# Reworking an Antibody Fv Against GH17692

The target is GH17692, a protein from the fruit fly *Drosophila grimshawi*.

Target sequence: MADQYEVLESLALQESVETEILDKCRQSPNGATNMAELLADKRSHIAMPGIYLMAAMNLCSQGKVRVQQKGQHLTEDASTADNLIITLLN

Starting antibody, heavy and light variable domains: VH: EVQLVESGGDLVKPGGSLKLSCAASRFTFFYNYMSWVRQTPDKRLEWVATIDLVVGEKYYPDSVKGRFTISRDNAKNTLYLQMSSLRSEDTAMYYCARHSFVSREYWGQGTSVTVSS VL: DVVMTQTPLSLPVSLGDQASISCRSSQSLLDDFGYNQLHWYLQKPGQSPKVLMYKASNRASGVSDRFSGSGSGTDFTLKISRVEAEDLGVYFCSQLLEFPITFGAGTKLELK

Computed backbone of the complex, before any changes:
Amino acid sequence: MADQYEVLESLALQESVETEILDKCRQSPNGATNMAELLADKRSHIAMPGIYLMAAMNLCSQGKVRVQQKGQHLTEDASTADNLIITLLN
Amino acid sequence: EVQLVESGGDLVKPGGSLKLSCAASRFTFFYNYMSWVRQTPDKRLEWVATIDLVVGEKYYPDSVKGRFTISRDNAKNTLYLQMSSLRSEDTAMYYCARHSFVSREYWGQGTSVTVSS
Amino acid sequence: DVVMTQTPLSLPVSLGDQASISCRSSQSLLDDFGYNQLHWYLQKPGQSPKVLMYKASNRASGVSDRFSGSGSGTDFTLKISRVEAEDLGVYFCSQLLEFPITFGAGTKLELK
């Protein structure tokens, strides 16, 4: 029960986040957004970088976006997701 | 079913070091993070460290920052807590926990750490 | 930091009573996806804490339907419809919305 529920809820959340990413890209003049913009108005930062990264990578695997890393965090306390740029393809 | 088993608790002197382990049963890693939480002798619960399983980002309260390091080994499905510069106030039962943004939490049974002269 | 306040700290009951435990947070625990990141735990005598309720109102696996959780935002309640001996122990709440993760001080459910 818990594993099946968790999988279904996680997929629903991923789909919602994927839609948000695509909408943000479509509203942008250059067809792109970044992780900082996506997270800027969120009330919680627990797990949010991971949720958005997984969604972006899934969209990338489907050929819908390109994901680029600019810069690199060099400390153990920093997330590499902060510098991700997500660009709509086509 | 998720199972978490902590180990590595011991009696150590102040200033000492100790590494705790948490063996996790196989589970889905969708939007999950893992933490160490301790229960001090007065029975209060205190958060100690968290790692985001997707991005690897690590978080600590000021009370342990610079002294404790959370880490994991994906091949072994094991979470670690490296503790150094231990103090008497670090005496506690240490639990590992797995959190889900959308779903359930799981906790282990704990491993005991005593810091005493 | 989000402060978690539990009341009462001690709750004496007779078996069969209804019990109600409050957890109040200094900030809203409702996240951007509609989840209240508030959780309940029960620590029975001599045991480790175990998850009782997650996301305010969802029972963990194996938890009796005598337990129900309610509330949203800052004010949360755990209710036990008919207290049984196996329910005795200390109840904690926690918030997982933001760091530092914080816990209530606990409510001890004990026999009169």

Every structure below is modelled, and every effect on binding is judged by computation from the modelled interface, with no experiment behind it.

## Heavy Arg98Lys with heavy Phe101Leu

Residues are numbered sequentially along each chain. Both changes lie in the third heavy-chain loop, CDR-H3. Once this double variant is considered, binding of the antibody to the target is expected to stay about level with the starting design, which remains the template. Heavy Arg98 forms a salt bridge with target Glu6, and Lys98 has no steady contact. Heavy Phe101 packs on target Leu13, Met48 and Ile51; Leu101 keeps Leu13 and Ile51. Leucine is still greasy, which may be why so little is lost at 101. The level result also suggests that the Arg98 salt bridge adds little here, though the pairing leaves this uncertain.

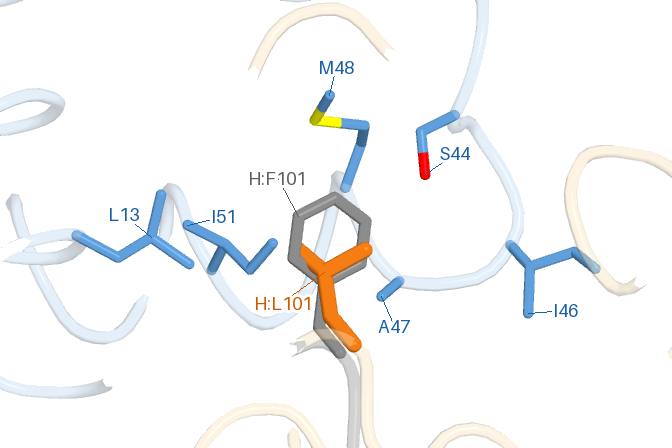
Close-up of heavy Phe101Leu, with the old side chain in gray, the new one in orange and target residues including Leu13, Met48 and Ile51 in blue. Only one of the repeated predictions is pictured each time, with dashes for its possible hydrogen bonds; the text goes by what most predictions agree on, which may be fewer bonds.

## Light Tyr35Lys

Light residue 35 sits in CDR-L1, facing the target's first contact helix. According to the prediction, Tyr35Lys makes the antibody neither noticeably better nor worse at holding the target, so the template is unchanged. Tyr35 hydrogen-bonds to target Glu9. Lys35 forms a salt bridge with the same residue. A positive charge suits a negative partner, and one polar link probably just stands in for another.

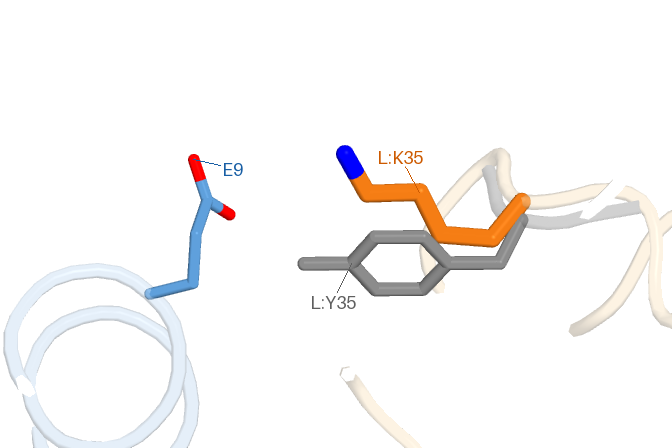
Close-up of light Tyr35Lys beside target Glu9.

## Heavy Asn32Pro, heavy Val54Leu and light Ser28Asp

This variant changes CDR-H1, CDR-H2 and CDR-L1 together. If the antibody undergoes all three changes, its complex with the target is predicted to form less readily, and the template is kept. In the template, heavy Asn32 has no steady target contact, heavy Val54 packs on target Gly50 and Met54, and the backbone of light Ser28 hydrogen-bonds to target Arg43. The variant's modelled pose is too uncertain for its new contacts to be read. The loss therefore has no clear structural explanation, and no single change can be blamed.

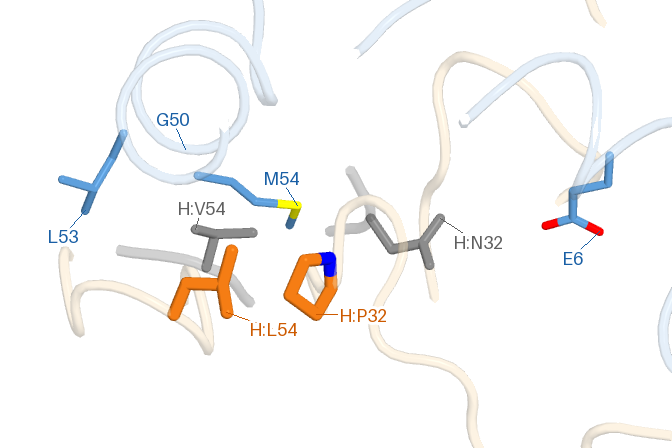
Close-up of heavy Val54Leu and heavy Asn32Pro, with target Glu6, Gly50, Leu53 and Met54.

## Heavy Val54Ile with heavy Phe101Leu

Here a CDR-H2 change joins the leucine already seen in CDR-H3. The paired change seems to do essentially nothing for predicted binding, and the template carries on as before. Val54 packs on target Gly50 and Met54; Ile54 keeps both and adds Leu53. Leu101 again keeps Leu13 and Ile51 but gives up Met48. Isoleucine is slightly larger than valine and equally nonpolar, so it plausibly fits the same greasy patch. Whether a small gain at 54 offsets a small loss at 101 cannot be told from the pair.

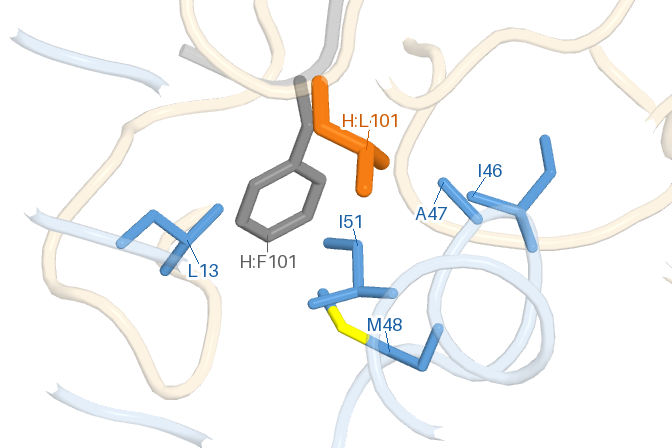
Close-up of heavy Phe101Leu, with target Leu13, Ile46, Ala47, Met48 and Ile51.

## Heavy Phe101Ile with light Gln37Arg

One change is in CDR-H3, the other in CDR-L1. Once this variant is considered, binding is expected to increase greatly relative to the template, and it becomes the new template. Heavy Ile101 packs on target Ala47 and Ile51, whereas Phe101 packs on Leu13, Met48 and Ile51. Light Gln37 has no steady contact; Arg37 hydrogen-bonds to target Ser44 and to the backbone of Ile46. Nearby, light Asp32 gains a hydrogen bond to the backbone of Ser44, while the backbone bond from light Ser28 to Arg43 is lost. The longer, charged arginine probably helps by reaching polar groups on the target loop, but the two changes are not separated.

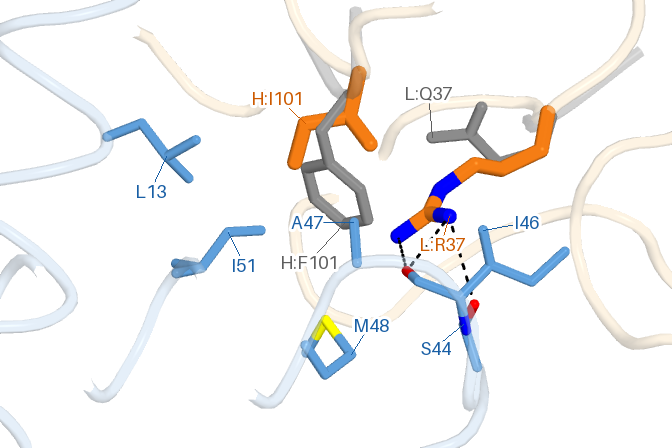
Close-up of heavy Phe101Ile and light Gln37Arg, with target residues including Ser44, Ile46, Ala47 and Ile51.

## Heavy Phe29Tyr

Heavy residue 29 lies at the edge of CDR-H1. According to the prediction, Phe29Tyr makes the antibody better at holding the target, and the variant becomes the template. Phe29 only grazes target Met54, while Tyr29 packs on Val7. Around it, heavy Phe30 adds Gln14 and heavy Val54 adds Leu53, but heavy Tyr31 gives up its packing on Ser10 and Leu13 and its hydrogen bond to the backbone of Gln14. As the only change, Phe29Tyr earns the predicted gain, yet this exchange of contacts does not fully explain it.

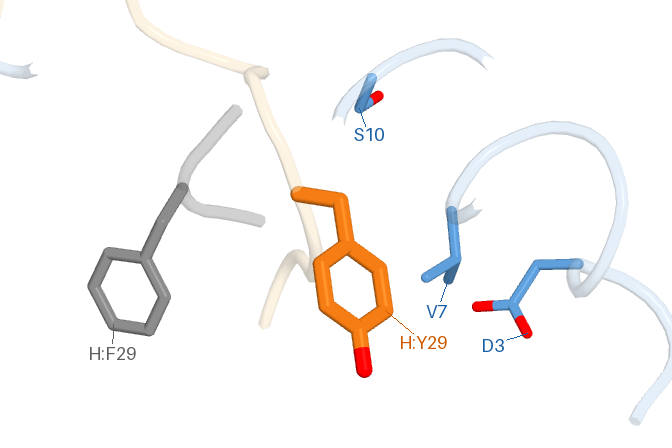
Close-up of heavy Phe29Tyr, the old binder laid onto the new pose, with target Asp3, Val7 and Ser10.

## Heavy Asp52Ser with light Lys55Arg

Heavy Asp52 is in CDR-H2 and light Lys55 in CDR-L2. If the antibody undergoes both changes, its complex with the target is predicted to form far less readily, so the template stands. The side chain of Asp52 hydrogen-bonds to the backbone of target Gly50; Ser52 makes no steady contact. Light Arg55 preserves the salt bridge that Lys55 forms with target Glu9. Light Asp32 and Arg37 also lose their hydrogen bonds to the backbones of Ser44 and Ile46. Serine is shorter and uncharged, so the missing Gly50 bond is the likelier source of harm, though the pair does not prove it.

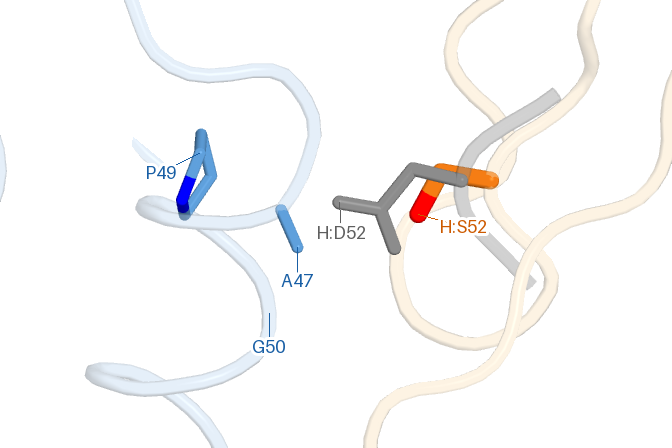
Close-up of heavy Asp52Ser, with target Ala47, Pro49 and Gly50.

## Heavy Asp52Arg with light Phe99Tyr

The same CDR-H2 position changes again, this time with a CDR-L3 residue. The paired change seems to hurt predicted binding badly, and the template is retained. Arg52 swaps the hydrogen bond to the backbone of target Gly50 for one to the backbone of Ile46. Light Tyr99 still packs on Ile46, as Phe99 does. The whole pose shifts: heavy Tyr29 leaves Val7, and heavy Phe30 leaves Ser10 and Gln14. Putting a long positive side chain where a short negative one sat may force that movement, although the light-chain change is not separated from it.

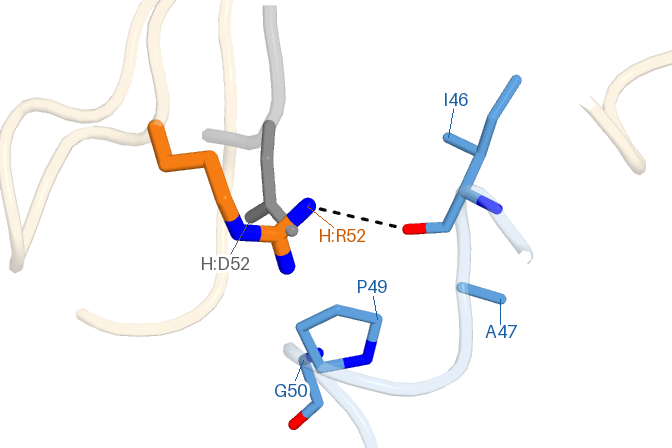
Close-up of heavy Asp52Arg, with target Ile46, Ala47, Pro49 and Gly50.

## Heavy Asn32Lys

This single change is in CDR-H1. Once the Asn32Lys variant is considered, binding is expected to decrease sharply relative to the template, which is kept. Asn32 brushes target Ala47, Gly50 and Ile51; Lys32 has no steady contact. Heavy Tyr31 picks up Gln14 and Ile51, but heavy Tyr29 loses Val7, heavy Phe30 loses Gln14, and light Tyr35 loses its hydrogen bond to Glu9. A long, charged side chain is probably a poor match for this mostly nonpolar spot.

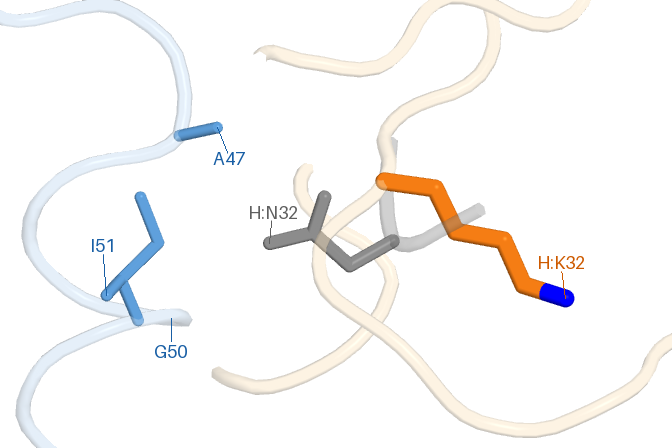
Close-up of heavy Asn32Lys, with target Ala47, Gly50 and Ile51.

## Heavy Val55Thr, light Glu98Gln and light Phe99Tyr

One CDR-H2 change is combined with two neighbours in CDR-L3. According to the prediction, the triple change leaves the antibody about as good at holding the target as before, and the template does not move. Heavy Thr55 packs on target Pro49 and Leu53, just as Val55 does. Light Gln98 packs on His45, where Glu98 only skims Ile46, and light Tyr99 keeps Ile46 while adding His45. Against this, heavy Ser103 loses its hydrogen bond to Glu6. The new side chains resemble the old in size, which may explain the even result.

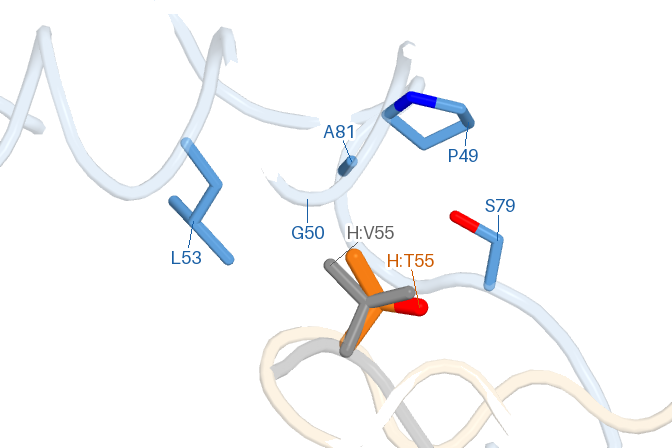
Close-up of heavy Val55Thr, with target Pro49, Gly50, Leu53, Ser79 and Ala81.

## Light Glu98Pro with light Phe99Val

Both changes fall in CDR-L3, over the target's loop. If the antibody undergoes them, its complex with the target is predicted to form less readily, and the template remains. Pro98 has no steady contact, where Glu98 lightly touches target Ile46. Val99 still packs on Ile46 but is smaller than Phe99 and lacks its aromatic ring. Light Arg37 also loses its hydrogen bond to Ser44. Reduced cover over Ile46 may contribute, but the two changes cannot be told apart.

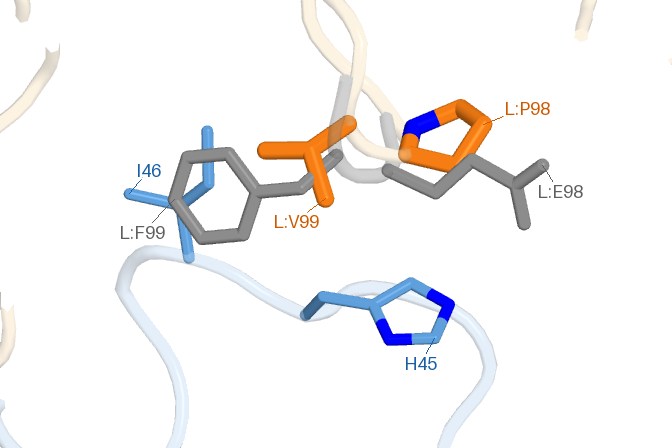
Close-up of light Phe99Val and light Glu98Pro, with target His45 and Ile46.

## Heavy Phe30Ile with light Tyr35Phe

These changes sit in CDR-H1 and CDR-L1. Together they seem to hurt predicted binding, so the template is not replaced. Heavy Phe30 packs on target Ser10 and Gln14, and Ile30 has no steady contact. Light Tyr35 hydrogen-bonds to Glu9; Phe35 lacks the hydroxyl and merely grazes Leu13. Heavy Tyr29 also leaves Val7. Lost aromatic packing and a lost polar link could both matter, in proportions the pair does not reveal.

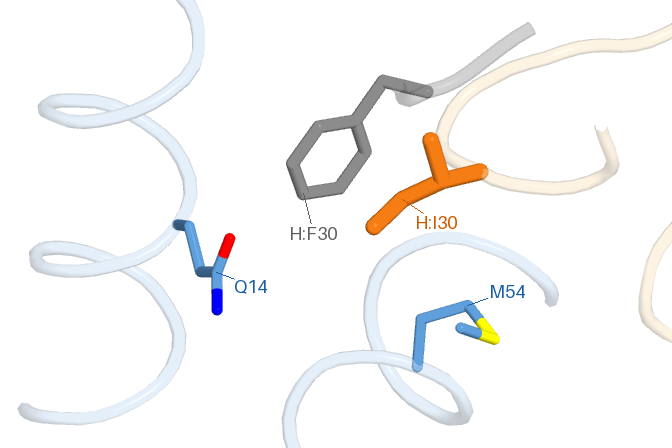
Close-up of heavy Phe30Ile, the old binder laid onto the new pose, with target Gln14 and Met54.

## Heavy Val54Ala

This change stands alone in CDR-H2. Once the Val54Ala variant is considered, binding is expected to decrease relative to the template, which is kept. Val54 packs on target Gly50, Leu53 and Met54, and Ala54 loses Leu53. Heavy Tyr31 gains Ser10, Leu13 and Ile51, while heavy Tyr29 and Phe30 lose their listed contacts. Alanine is smaller, so it probably fills the greasy patch less well.

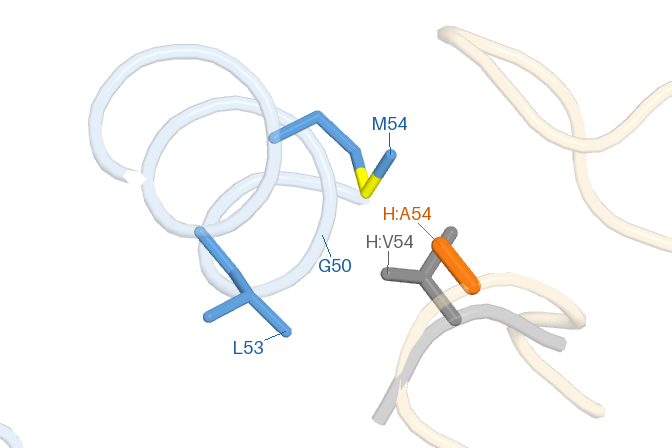
Close-up of heavy Val54Ala, with target Gly50, Leu53 and Met54.

## Heavy Ser103Tyr

Heavy residue 103 is in CDR-H3, near the target's first contact helix. According to the prediction, Ser103Tyr makes the antibody worse at holding the target, and the template holds its place. Ser103 packs on and hydrogen-bonds to target Glu6. Tyr103 instead hydrogen-bonds to the backbone of Ile46, and light Arg37 loses its own bond to that backbone. Heavy Ser100 takes over at Glu6, but light Tyr35 loses Glu9. The much bulkier tyrosine probably disturbs an arrangement that already works.

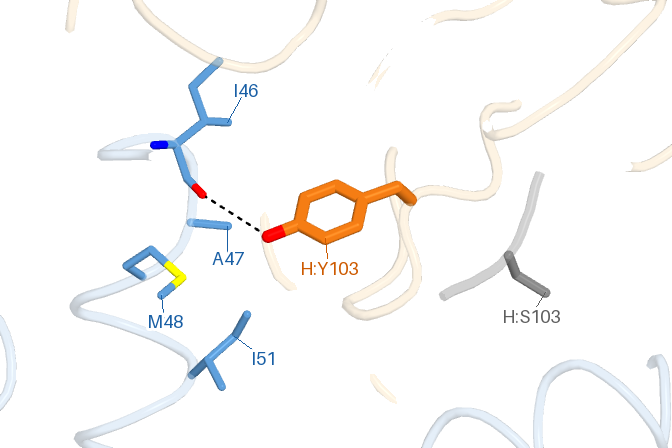
Close-up of heavy Ser103Tyr, the old binder laid onto the new pose, with target Ile46, Ala47, Met48 and Ile51.

## Heavy Val55Thr

The CDR-H2 change from the earlier triple variant is now made alone. If the antibody undergoes Val55Thr, its complex with the target is predicted to form about as readily, and the template is unchanged. Thr55 packs on target Pro49 and Leu53, as Val55 does. Heavy Tyr29 loses Val7 and heavy Phe30 loses Gln14, with little apparent cost. Valine and threonine are close in size, which fits the even result.

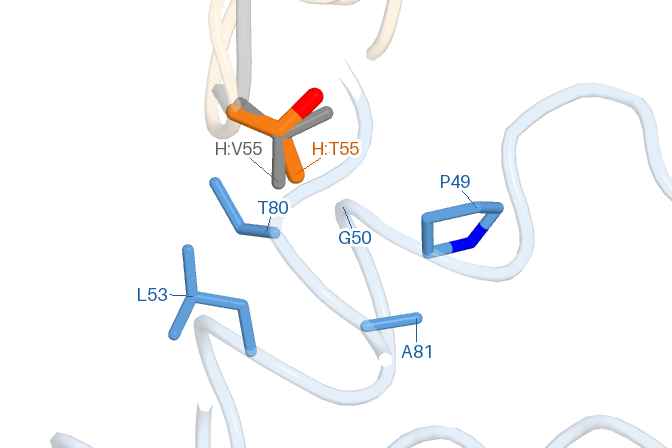
Close-up of heavy Val55Thr, with target Pro49, Gly50, Leu53, Thr80 and Ala81.

## Heavy Tyr31Asp, heavy Val55Thr and light Phe99Tyr

A CDR-H1 change joins two that have appeared before. The triple change seems to help predicted binding, and this variant becomes the template. Heavy Tyr31 just reaches target Glu6, and Asp31 has no steady contact. Thr55 keeps Pro49 and Leu53, and light Tyr99 keeps Ile46. Light Phe33 gains Ile51, while heavy Ser103 loses its hydrogen bond to Glu6. Val55Thr alone is predicted to be neutral, so the gain probably depends on Tyr31Asp, Phe99Tyr or a combination. The contacts do not explain it.

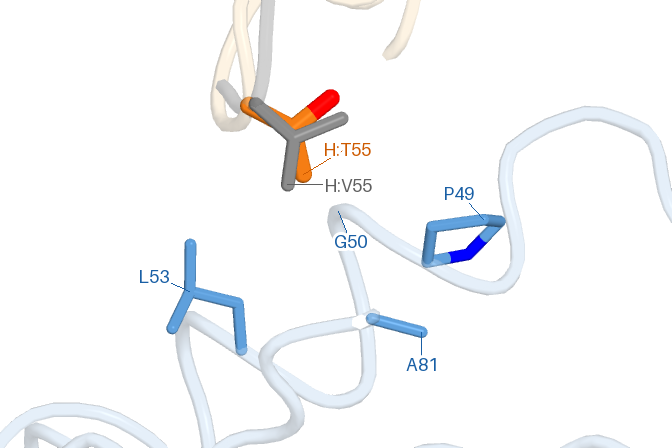
Close-up of heavy Val55Thr, with target Pro49, Gly50, Leu53 and Ala81.

## The final design

The last template is the best design overall, predicted to bind far better than the start. It carries heavy Phe29Tyr, Tyr31Asp, Val55Thr and Phe101Ile, and light Gln37Arg and Phe99Tyr.

Final sequence: VH: EVQLVESGGDLVKPGGSLKLSCAASRFTYFDNYMSWVRQTPDKRLEWVATIDLVTGEKYYPDSVKGRFTISRDNAKNTLYLQMSSLRSEDTAMYYCARHSIVSREYWGQGTSVTVSS VL: DVVMTQTPLSLPVSLGDQASISCRSSQSLLDDFGYNRLHWYLQKPGQSPKVLMYKASNRASGVSDRFSGSGSGTDFTLKISRVEAEDLGVYFCSQLLEYPITFGAGTKLELK

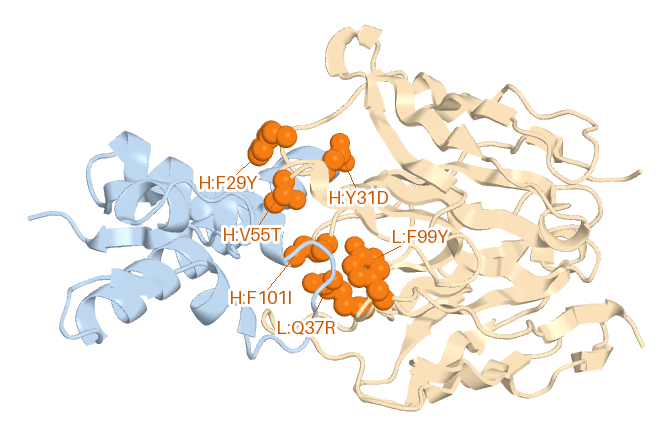
The whole final complex, with the target in pale blue, the binder in pale orange and the side chains that differ from the start as orange spheres.

## What this target wants from a binder

The predictions favor a binder that covers two helices and the loop between them. On the helix from Pro49 to Met54, heavy 54 needs a nonpolar side chain of about valine's size: alanine is predicted to be worse, isoleucine looks tolerated, and leucine was seen only in a weaker triple variant. Heavy 55 accepts valine or threonine. Heavy 52 should stay aspartate, whose side chain bonds to the backbone of Gly50; both replacements came with large predicted losses, each alongside another change.

On the loop, light Arg37 bonds to Ser44 and the backbone of Ile46, and it arrived with the largest predicted gain, shared with heavy Ile101. Light 99 favors an aromatic ring over Ile46, either phenylalanine or tyrosine, while valine beside Pro98 fared worse. Heavy 32 should avoid lysine.

On the first helix, Glu9 suits a polar or positive partner. Light Tyr35 and Lys55 fill that role in the final model, and lysine at 35 was predicted to be neutral in the starting design. Heavy 103 is better kept as small serine near Glu6 than enlarged to tyrosine. Heavy Phe29Tyr helps by itself, but heavy Tyr31Asp is supported only in combination, so it is the less certain lesson.